Mutating a nanobody against an archaeal YhbY family RNA-binding protein

The target is a YhbY family RNA-binding protein from Archaea: MSSVPDRVLKQAKSREFHPSVRIGKSGLTDTVIEEVVNQLKSRELVKVKMNKGLFEREQRSEVWSYIANETKSTLVLQRGNIGVLWRS

The starting nanobody, numbered sequentially like the target, is: QVQLVESGGGSVQAGGSLRLSCAASGTISRFFALGWFRQAPGKEREGVAALNRLRVKTYYADSVKGRFTVSLDNAKNTVYLQMNSLKPEDTALYYCAADDKISRDNLDPSNYQYWGQGTQVTVSA

Predicted starting complex, target first:
Amino acid sequence: MSSVPDRVLKQAKSREFHPSVRIGKSGLTDTVIEEVVNQLKSRELVKVKMNKGLFEREQRSEVWSYIANETKSTLVLQRGNIGVLWRS
Amino acid sequence: QVQLVESGGGSVQAGGSLRLSCAASGTISRFFALGWFRQAPGKEREGVAALNRLRVKTYYADSVKGRFTVSLDNAKNTVYLQMNSLKPEDTALYYCAADDKISRDNLDPSNYQYWGQGTQVTVSA
């Protein structure tokens, strides 16, 4: 968290870095968690998108922190319904 | 302020059914956990059935599995508990509860911040 490299932050912010996992109305299923974990085995960064309207604005930080914990990763960027997870 | 109001309690013979409702003031979508708890005279309050909105999962006490169903109607801001095949041991004051934190144990009453006043369910032999 406090030791996220500058190169990782730059990659996470890249406009060419597109979501590869989505959380829809079925929620944070075991399948979604497994998909994030599997992608993190071969990628340093995974970008996740939540469908609009799933959670209130003030709830989203807790949701992203929970996802990071469940996938054993670090949340390095949060922009509304978009989160970037890092395998440190 | 959050208010939870239960309704649907009453007296029924063993084998009967009741449906409890819990209406929330404000938007129920703010809560990650929604649950039903009960307390019989002289006993500790215990978890009966709960919903986790993030994981989209329901949880049930062993004593009610297969007989009780918890559900949510977002449009009506209401949580339901359908109770079938009721037994005298189901007699208790039933509470609706909600929490805006994500919890690992959705049937633990200590994890819930917001509580209704309760509705009495009495099941006669």
């Amino acid at each position: 968290m406090s030791s996220v490299p500058d190169r990782v932050l730059k990659q996470a912010k890249s406009r060419e870095f597109h979501p590869s996992v989505r959380i829809g109305k079925s929620g944070l299923t075991d399948t979604v968690i497994e998909e994030v974990v599997n992608q993190l085995k071969s990628r340093e960064l995974v970008k996740v998108k939540m469908n609009k309207g799933l959670f209130e604005r003030e709830q989203r930080s807790e949701v992203w922190s929970y996802i990071a914990n469940e996938t054993k990763s670090t949340l390095v960027l949060q922009r509304g319904n978009i989160g970037v997870l890092w395998r440190s | 302020q959050v208010q939870l109001v239960e309704s649907g309690g009453g007296s029924v013979q063993a084998g009967g059914s009741l449906r409890l409702s819990c209406a929330a003031s404000g938007t129920i979508s703010r809560f990650f956990a929604l649950g039903w708890f009960r307390q019989a005279p002289g006993k500790e309050r215990e978890g009966v059935a709960a919903l986790n909105r993030l994981r989209v999962k329901t949880y049930y006490a062993d004593s009610v599995k297969g007989r009780f169903t918890v559900s949510l109607d977002n449009a009506k801001n209401t949580v339901y508990l359908q109770m079938n095949s009721l037994k005298p041991e189901d007699t208790a004051l039933y509470y609706c509860a909600a929490d805006d934190k994500i919890s690992r144990d959705n049937l633990d009453p200590s994890n819930y911040q917001y509580w209704g006043q309760g509705t009495q369910v009495t099941v006669s032999a």

Nothing here has been assayed; all structures and effects on binding are predictions.

1. The first trial makes R55K in CDR2 and I102V in CDR3 of the starting nanobody, the initial template. R55 packs and hydrogen-bonds with target L28 and forms salt bridges with target D30 and E70; I102 touches target E62 and Y66. The mutant should bind less avidly than the template. K55 contacts target Y66 instead, and V102 loses packing against target E62. Lysine probably cannot reproduce arginine's broad hydrogen-bonding reach, though either mutation may be responsible.

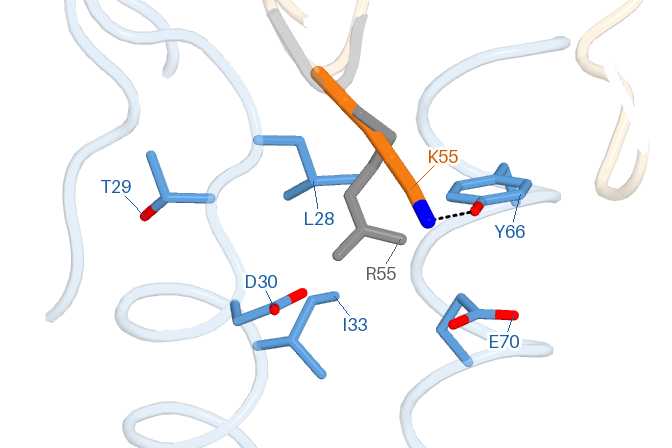
R55K near target L28, D30, Y66 and E70, with the old side chain gray, the new one orange and target residues blue. Dashes in these pictures mark polar contacts in a single prediction; the discussion ignores those that don't recur across predictions.

2. R30K and F32L in CDR1 accompany D100E in CDR3. The R30 backbone hydrogen-bonds to target Q59, F32 packs against target F55, Q59 and V63, and D100 grazes target E62. Owing to these mutations, the complex is predicted to weaken greatly. No reliable pose emerges, leaving such conservative changes without a structural explanation.

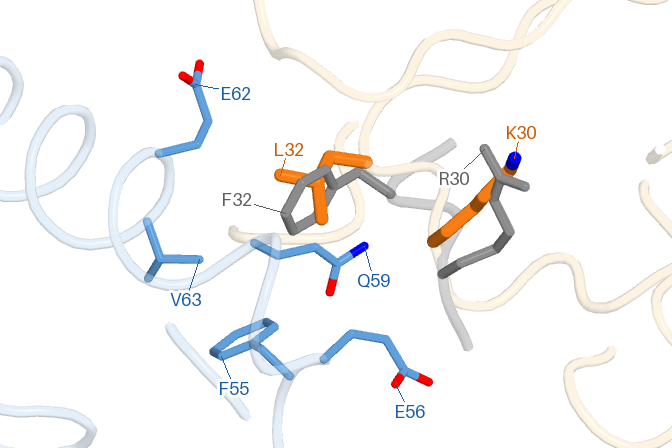
F32L and R30K near target F55, E56, Q59, E62 and V63.

3. T27Y in CDR1 is paired with D100M. The original residues only brush target E56 and E62, respectively. The variant is expected to be about as good a binder as the template, which is retained. Y27 finds no lasting contact and M100 remains marginal, suggesting that both positions lie at the rim.

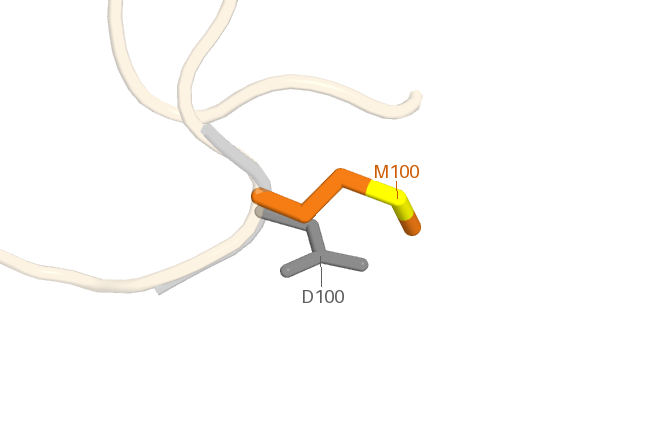
D100M, with no target residue close enough to draw.

4. R30K and F32L return with L54A in CDR2. Binder L54 shares a backbone hydrogen bond with target L28 and packs against target L28, F55 and Y66. When the three are modeled, the complex is essentially unaffected, and the template stays. K30 and A54 keep their backbone bonds, which need no particular side chain. Packing shrinks at 32 and 54 and R55 loses target E70, but K101 gains target E62 and I102 gains target V63, perhaps compensating.

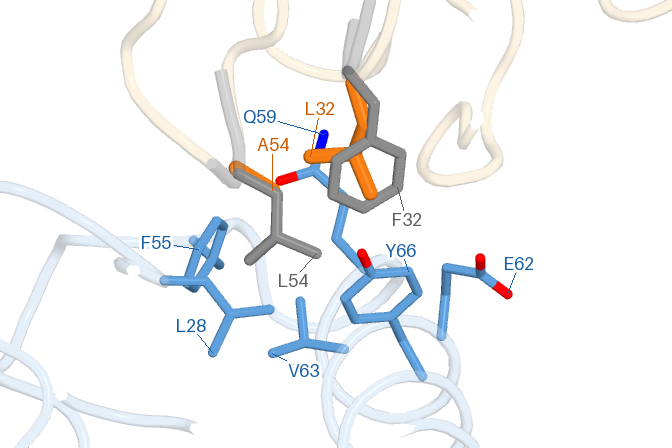
L54A and F32L near target L28, F55, Q59, V63 and Y66.

5. R55M and I102Y replace the arginine that pairs with target D30 and E70 and the isoleucine lying against target E62 and Y66. Following these mutations, the nanobody is predicted to bind far more weakly. No dependable pose remains. Methionine cannot form salt bridges, and tyrosine may be too bulky against the target helix.

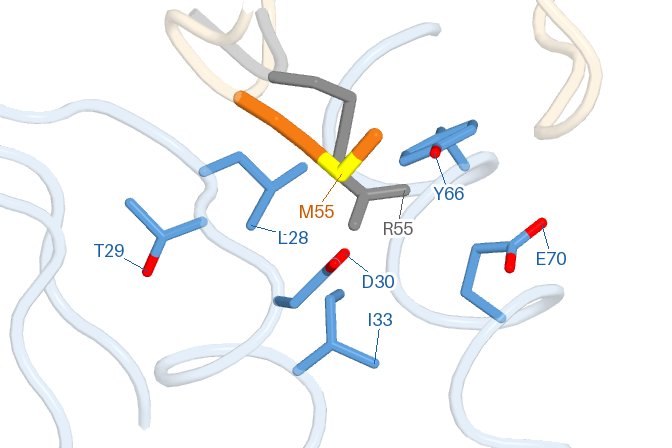
R55M near target L28, D30, Y66 and E70.

6. S29H and R30D alter adjacent CDR1 residues. Both originals hydrogen-bond to target Q59 through their backbones, and S29 also bonds to target E56. The predicted binding outlook is strongly negative. The model cannot place the nanobody with confidence. Histidine may crowd the serine's site, and aspartate may be repelled by this glutamate-rich surface.

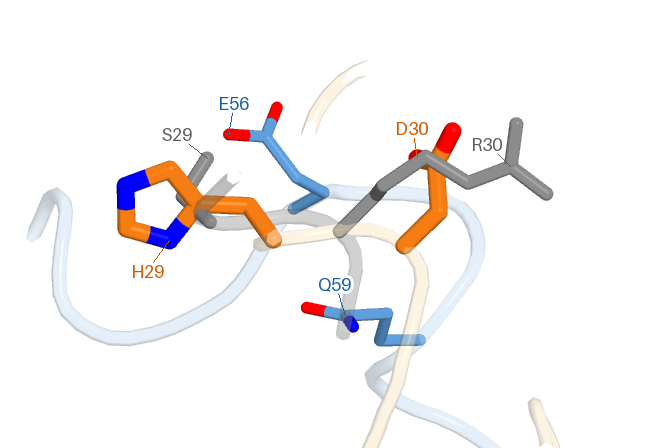
S29H and R30D near target E56 and Q59.

7. F31Y in CDR1 accompanies R55I. F31 merely skims target Q59, whereas R55 engages target L28, D30 and E70. The mutant should bind far less avidly than the template. Its pose is uncertain. Arginine's removal again coincides with a predicted loss, plausibly because isoleucine offers neither charge nor side-chain hydrogen bonds, though F31Y could contribute.

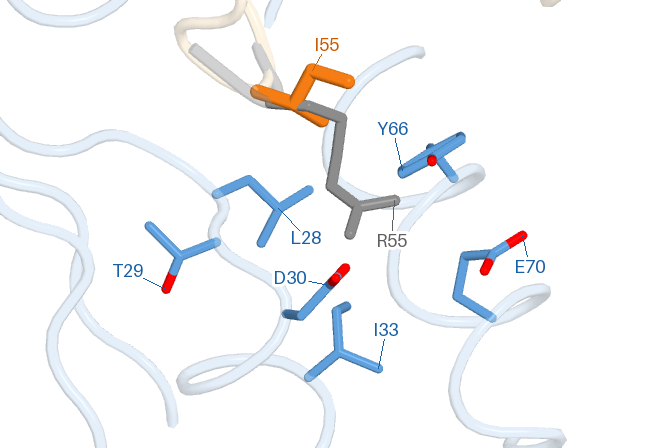
R55I near target L28, D30, Y66 and E70.

8. F32Y, V56E and K101Q involve all three CDRs. F32 lies against target F55, Q59 and V63, V56 rests on target S26, and K101 grazes target E62. Owing to this combination, the modeled complex weakens sharply. No convincing arrangement is found. Possible causes are a hydroxyl in a partly nonpolar site and a more negative charge facing an acidic surface.

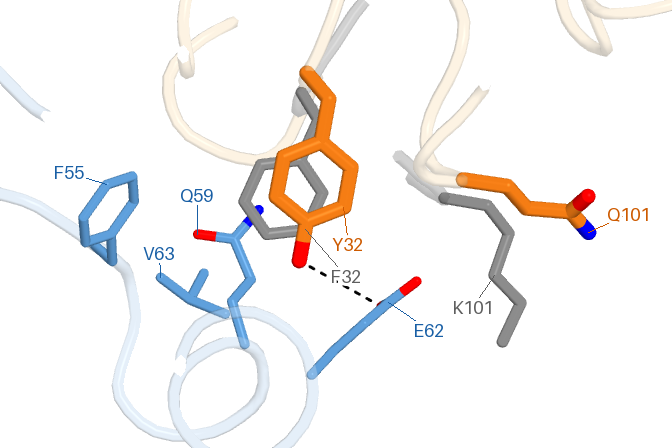
F32Y and K101Q near target F55, Q59, E62 and V63.

9. R30K and L54A now come with N52D in CDR2. R30 bonds to target Q59, binder L54 bonds and packs with target L28 and rests against target F55 and Y66, and N52 has no persistent contact. The variant is predicted to be a better binder and becomes the template. The backbone bonds at 30 and 54 survive, F32 gains target E62, and I102 gains target V63. However, A54 loses the leucine's packing, S29 loses its bond to target E56, and R55 gives up its bonds to target L28 and D30. D52 still makes no steady contact. The loops may settle differently around alanine, but these contacts do not clearly explain the gain.

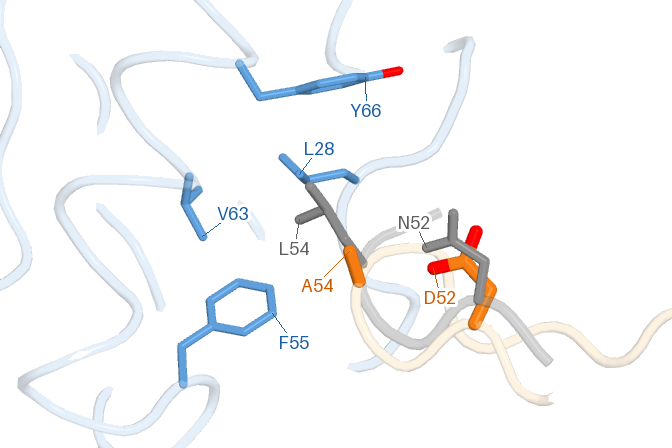
L54A and N52D near target L28, F55, V63 and Y66.

10. A54E is combined with R104Y in CDR3. A54 holds the backbone bond to target L28, and R104 forms a salt bridge with target E70. When the pair is modeled, the complex is severely destabilized. No trustworthy pose results. Glutamate probably suits the nonpolar surroundings of target L28 poorly, and tyrosine cannot supply the salt bridge.

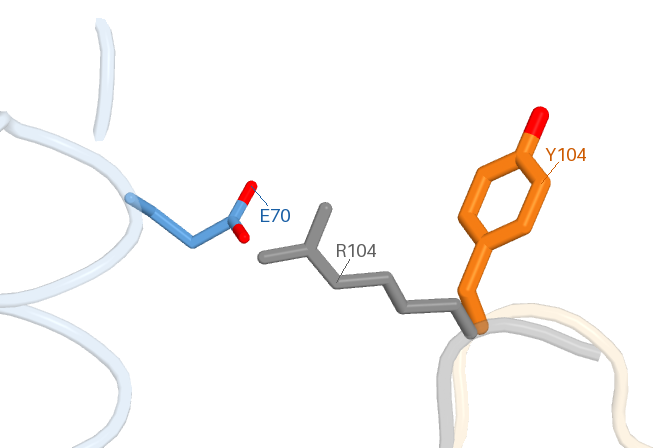
R104Y near target E70, with the variant laid onto the template's pose.

11. This trial makes F32I, R53G and D100V. F32 packs against target F55, Q59, E62 and V63, while R53, in CDR2, and D100 only brush target F55 and E62, respectively. Following these mutations, binding is expected to be much weaker. The nanobody has no well-defined placement. Isoleucine branches close to the backbone and may fit the ring's site badly, while glycine may loosen CDR2.

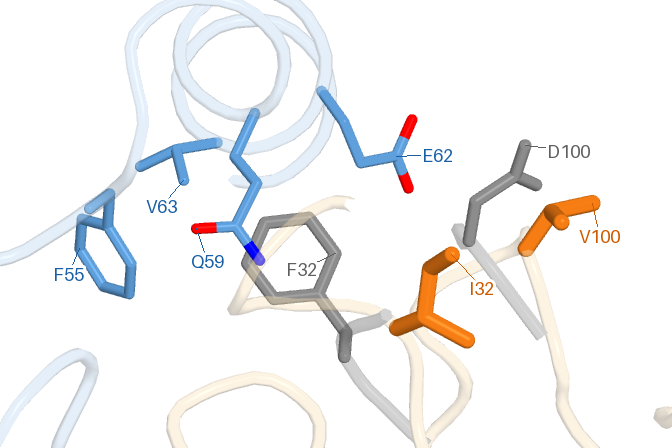
F32I and D100V near target F55, Q59, E62 and V63, laid onto the template's pose.

12. K30I and A54I change residues whose backbones bond to target Q59 and L28, respectively. The computed outlook for binding is strongly negative. I54 keeps its bond and adds packing against target L28 and F55, but I30 hardly reaches target Q59. F32 loses target F55, and I102 loses target V63 and its backbone bond to target E62. Local packing seems to come at the expense of the other loops. Leucine was accommodated at 54, so branching may matter more than size.

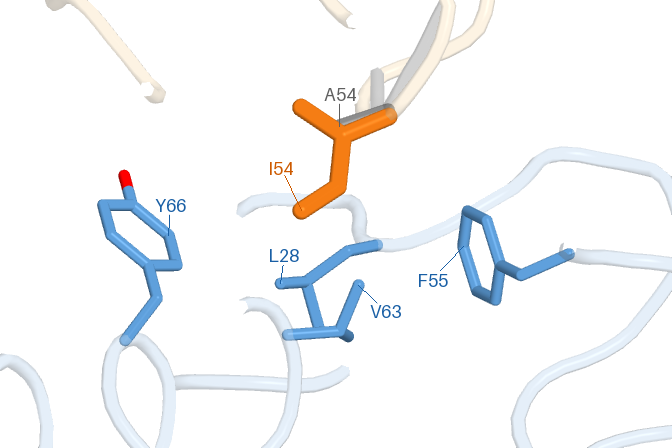
A54I near target L28, F55, V63 and Y66.

13. F32D is paired with R55K. F32 sits against target F55, Q59, E62 and V63; R55 now packs against target L28 and hydrogen-bonds to target Y66. The mutant should bind much less avidly than the template. No credible pose is obtained. Aspartate would replace nonpolar packing with a negative charge near target E62, and lysine at 55 may add to the cost.

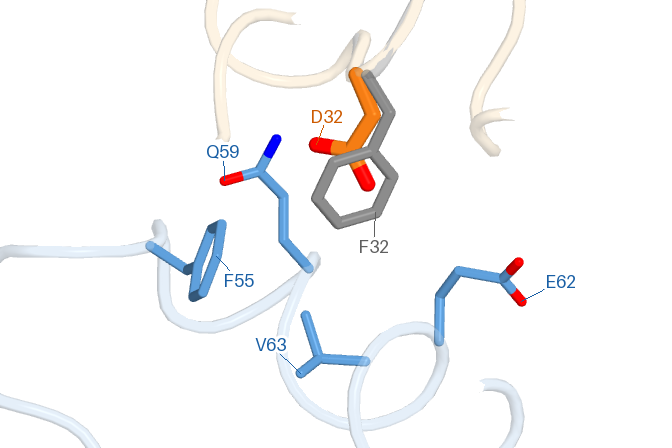
F32D near target F55, Q59, E62 and V63, laid onto the template's pose.

14. R53H accompanies I102R. R53 skims target F55, while I102 bonds through its backbone to target E62 and packs against target E62, V63 and Y66. Owing to these mutations, the complex is expected to weaken drastically. The pose is unresolved. Despite the acidic neighbors, position 102 probably needs a compact nonpolar group, although histidine's part cannot be separated.

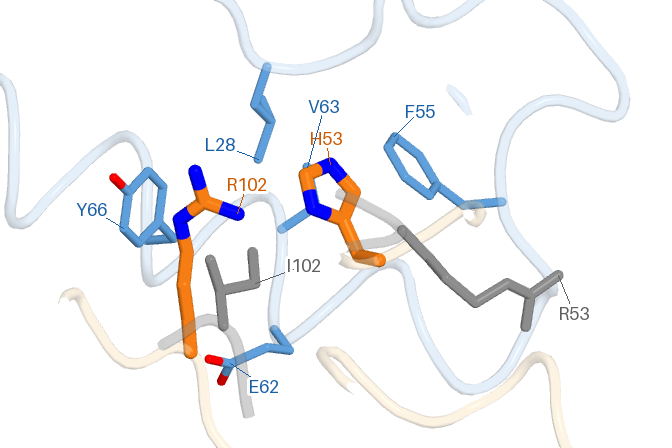
I102R and R53H near target L28, F55, E62, V63 and Y66, laid onto the template's pose.

15. F32L and D100E are made together. F32 contacts target F55, Q59, E62 and V63, and D100 grazes target E62. The variant is predicted to be a better binder and becomes the template. L32 packs against target Q59 and E62, E100 stays marginal, and the backbone bond to target Q59 passes from K30 to F31, suggesting a small CDR1 shift. This sequence differs from the poorly predicted variant of trial 2 only by N52D and L54A, so the effect of these mutations evidently depends on CDR2.

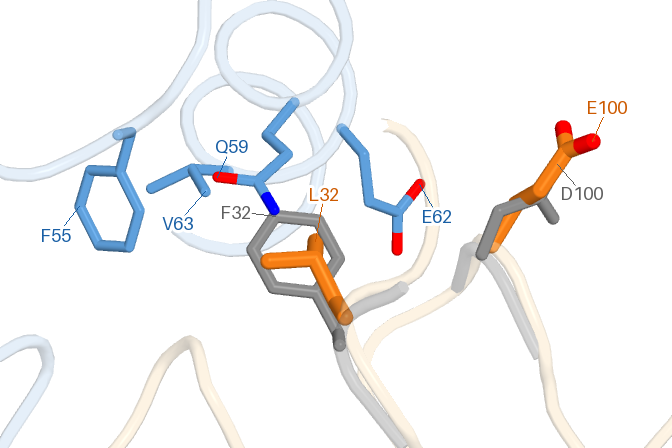
F32L and D100E near target F55, Q59, E62 and V63.

16. R53L is combined with S103L in CDR3. R53 lightly touches target F55 and Q59, and S103 has no lasting contact. When both are modeled, the complex is stabilized, and this variant becomes the template. Neither leucine gains a contact, so the interface offers no direct explanation; an effect on loop shape is possible.

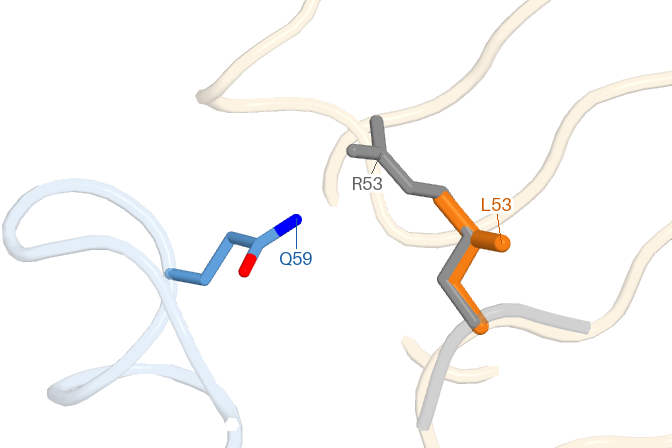
R53L near target Q59.

17. L53V and I102V each shorten a side chain. L53 brushes target F55 and Q59; I102 bonds to target E62 and packs against target V63 and Y66. Following these mutations, the nanobody is predicted to bind more weakly. V53 remains peripheral and A54 gains packing against target L28, but V102 no longer reaches target V63. Together with trial 1, this suggests that isoleucine's extra carbon matters, though neither trial isolates it.

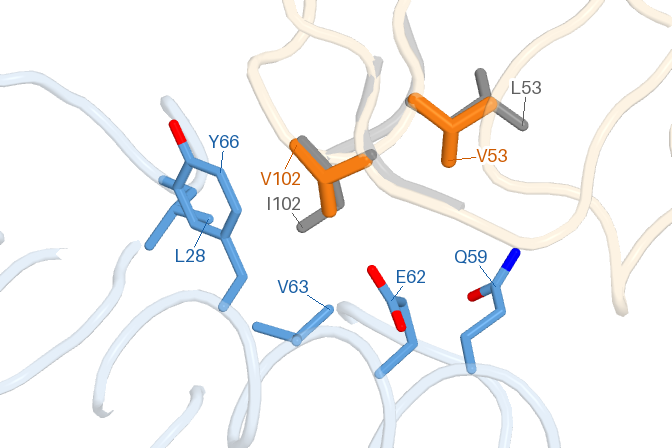
I102V and L53V near target L28, Q59, E62, V63 and Y66.

18. A54I is paired with K101N. A54 provides the backbone bond to target L28, and K101 packs against target E62. The predicted binding outlook is strongly negative. No stable placement emerges. As in trial 12, isoleucine may fit poorly at 54, and asparagine removes a positive charge beside a target glutamate.

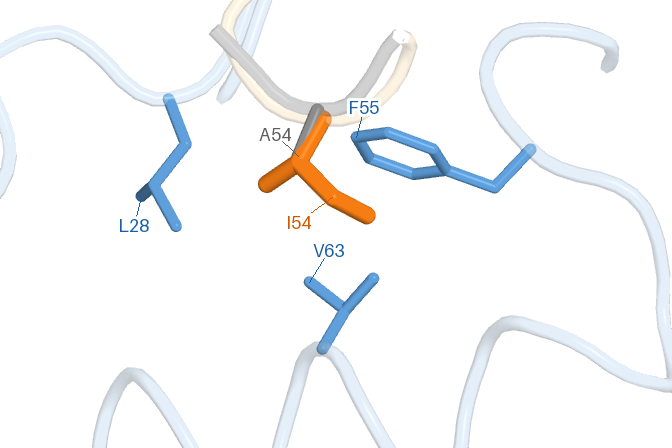
A54I near target L28, F55 and V63.

19. S29N accompanies L53F. S29 packs against target E56, hydrogen-bonds to target E58 and bonds through its backbone to target Q59; L53 grazes target F55 and Q59. The mutant should bind about as well as the template, which is kept. N29 loses the bond to target E58 but retains the other contacts, and F53 only brushes target F55. The backbone bond may therefore matter more than serine's hydroxyl.

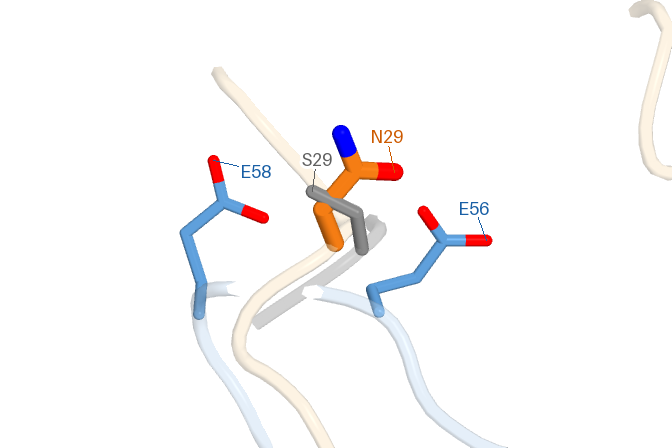
S29N near target E56 and E58.

The best design is that of trial 16, carrying R30K, F32L, N52D, R53L, L54A, D100E and S103L. Its interface is modeled with confidence, and it is predicted to bind far better than the starting nanobody.

Its sequence is: QVQLVESGGGSVQAGGSLRLSCAASGTISKFLALGWFRQAPGKEREGVAALDLARVKTYYADSVKGRFTVSLDNAKNTVYLQMNSLKPEDTALYYCAADEKILRDNLDPSNYQYWGQGTQVTVSA

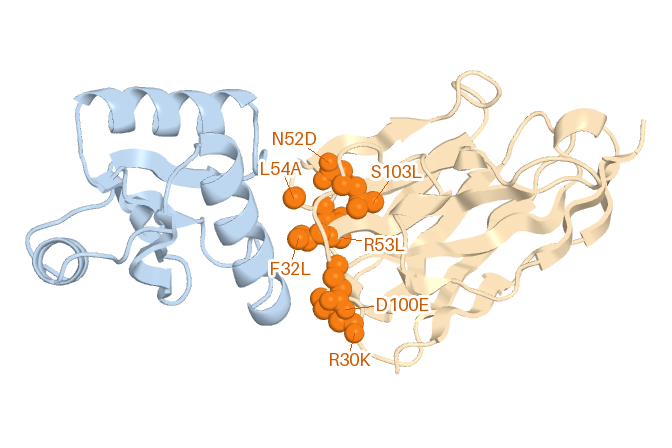
The final complex, with the target pale blue, the nanobody pale orange and side chains differing from the start as orange spheres.

Against this target, the predictions favor backbone hydrogen bonds from all three loops: S29 and F31 to target Q59, A54 to target L28, and I102 to target E62. Around these, they favor serine or asparagine at 29, leucine or phenylalanine at 32 against target F55, Q59 and E62, and alanine at 54. Isoleucine at 102 suits target V63 and Y66, and V56 rests on target S26. Arginine is preferred at 55, where it bonds to target Y66, as is lysine at 101 beside target E62. Positions 27, 53 and 100 allow some variation.

The predictions disfavor acidic residues at 30, 32, 54 and 56, isoleucine at 30, 32 or 54, tyrosine at 32, replacement of R55 or R104, and shorter, aromatic or charged residues at 102. Every trial combines mutations, so these individual preferences remain inferences.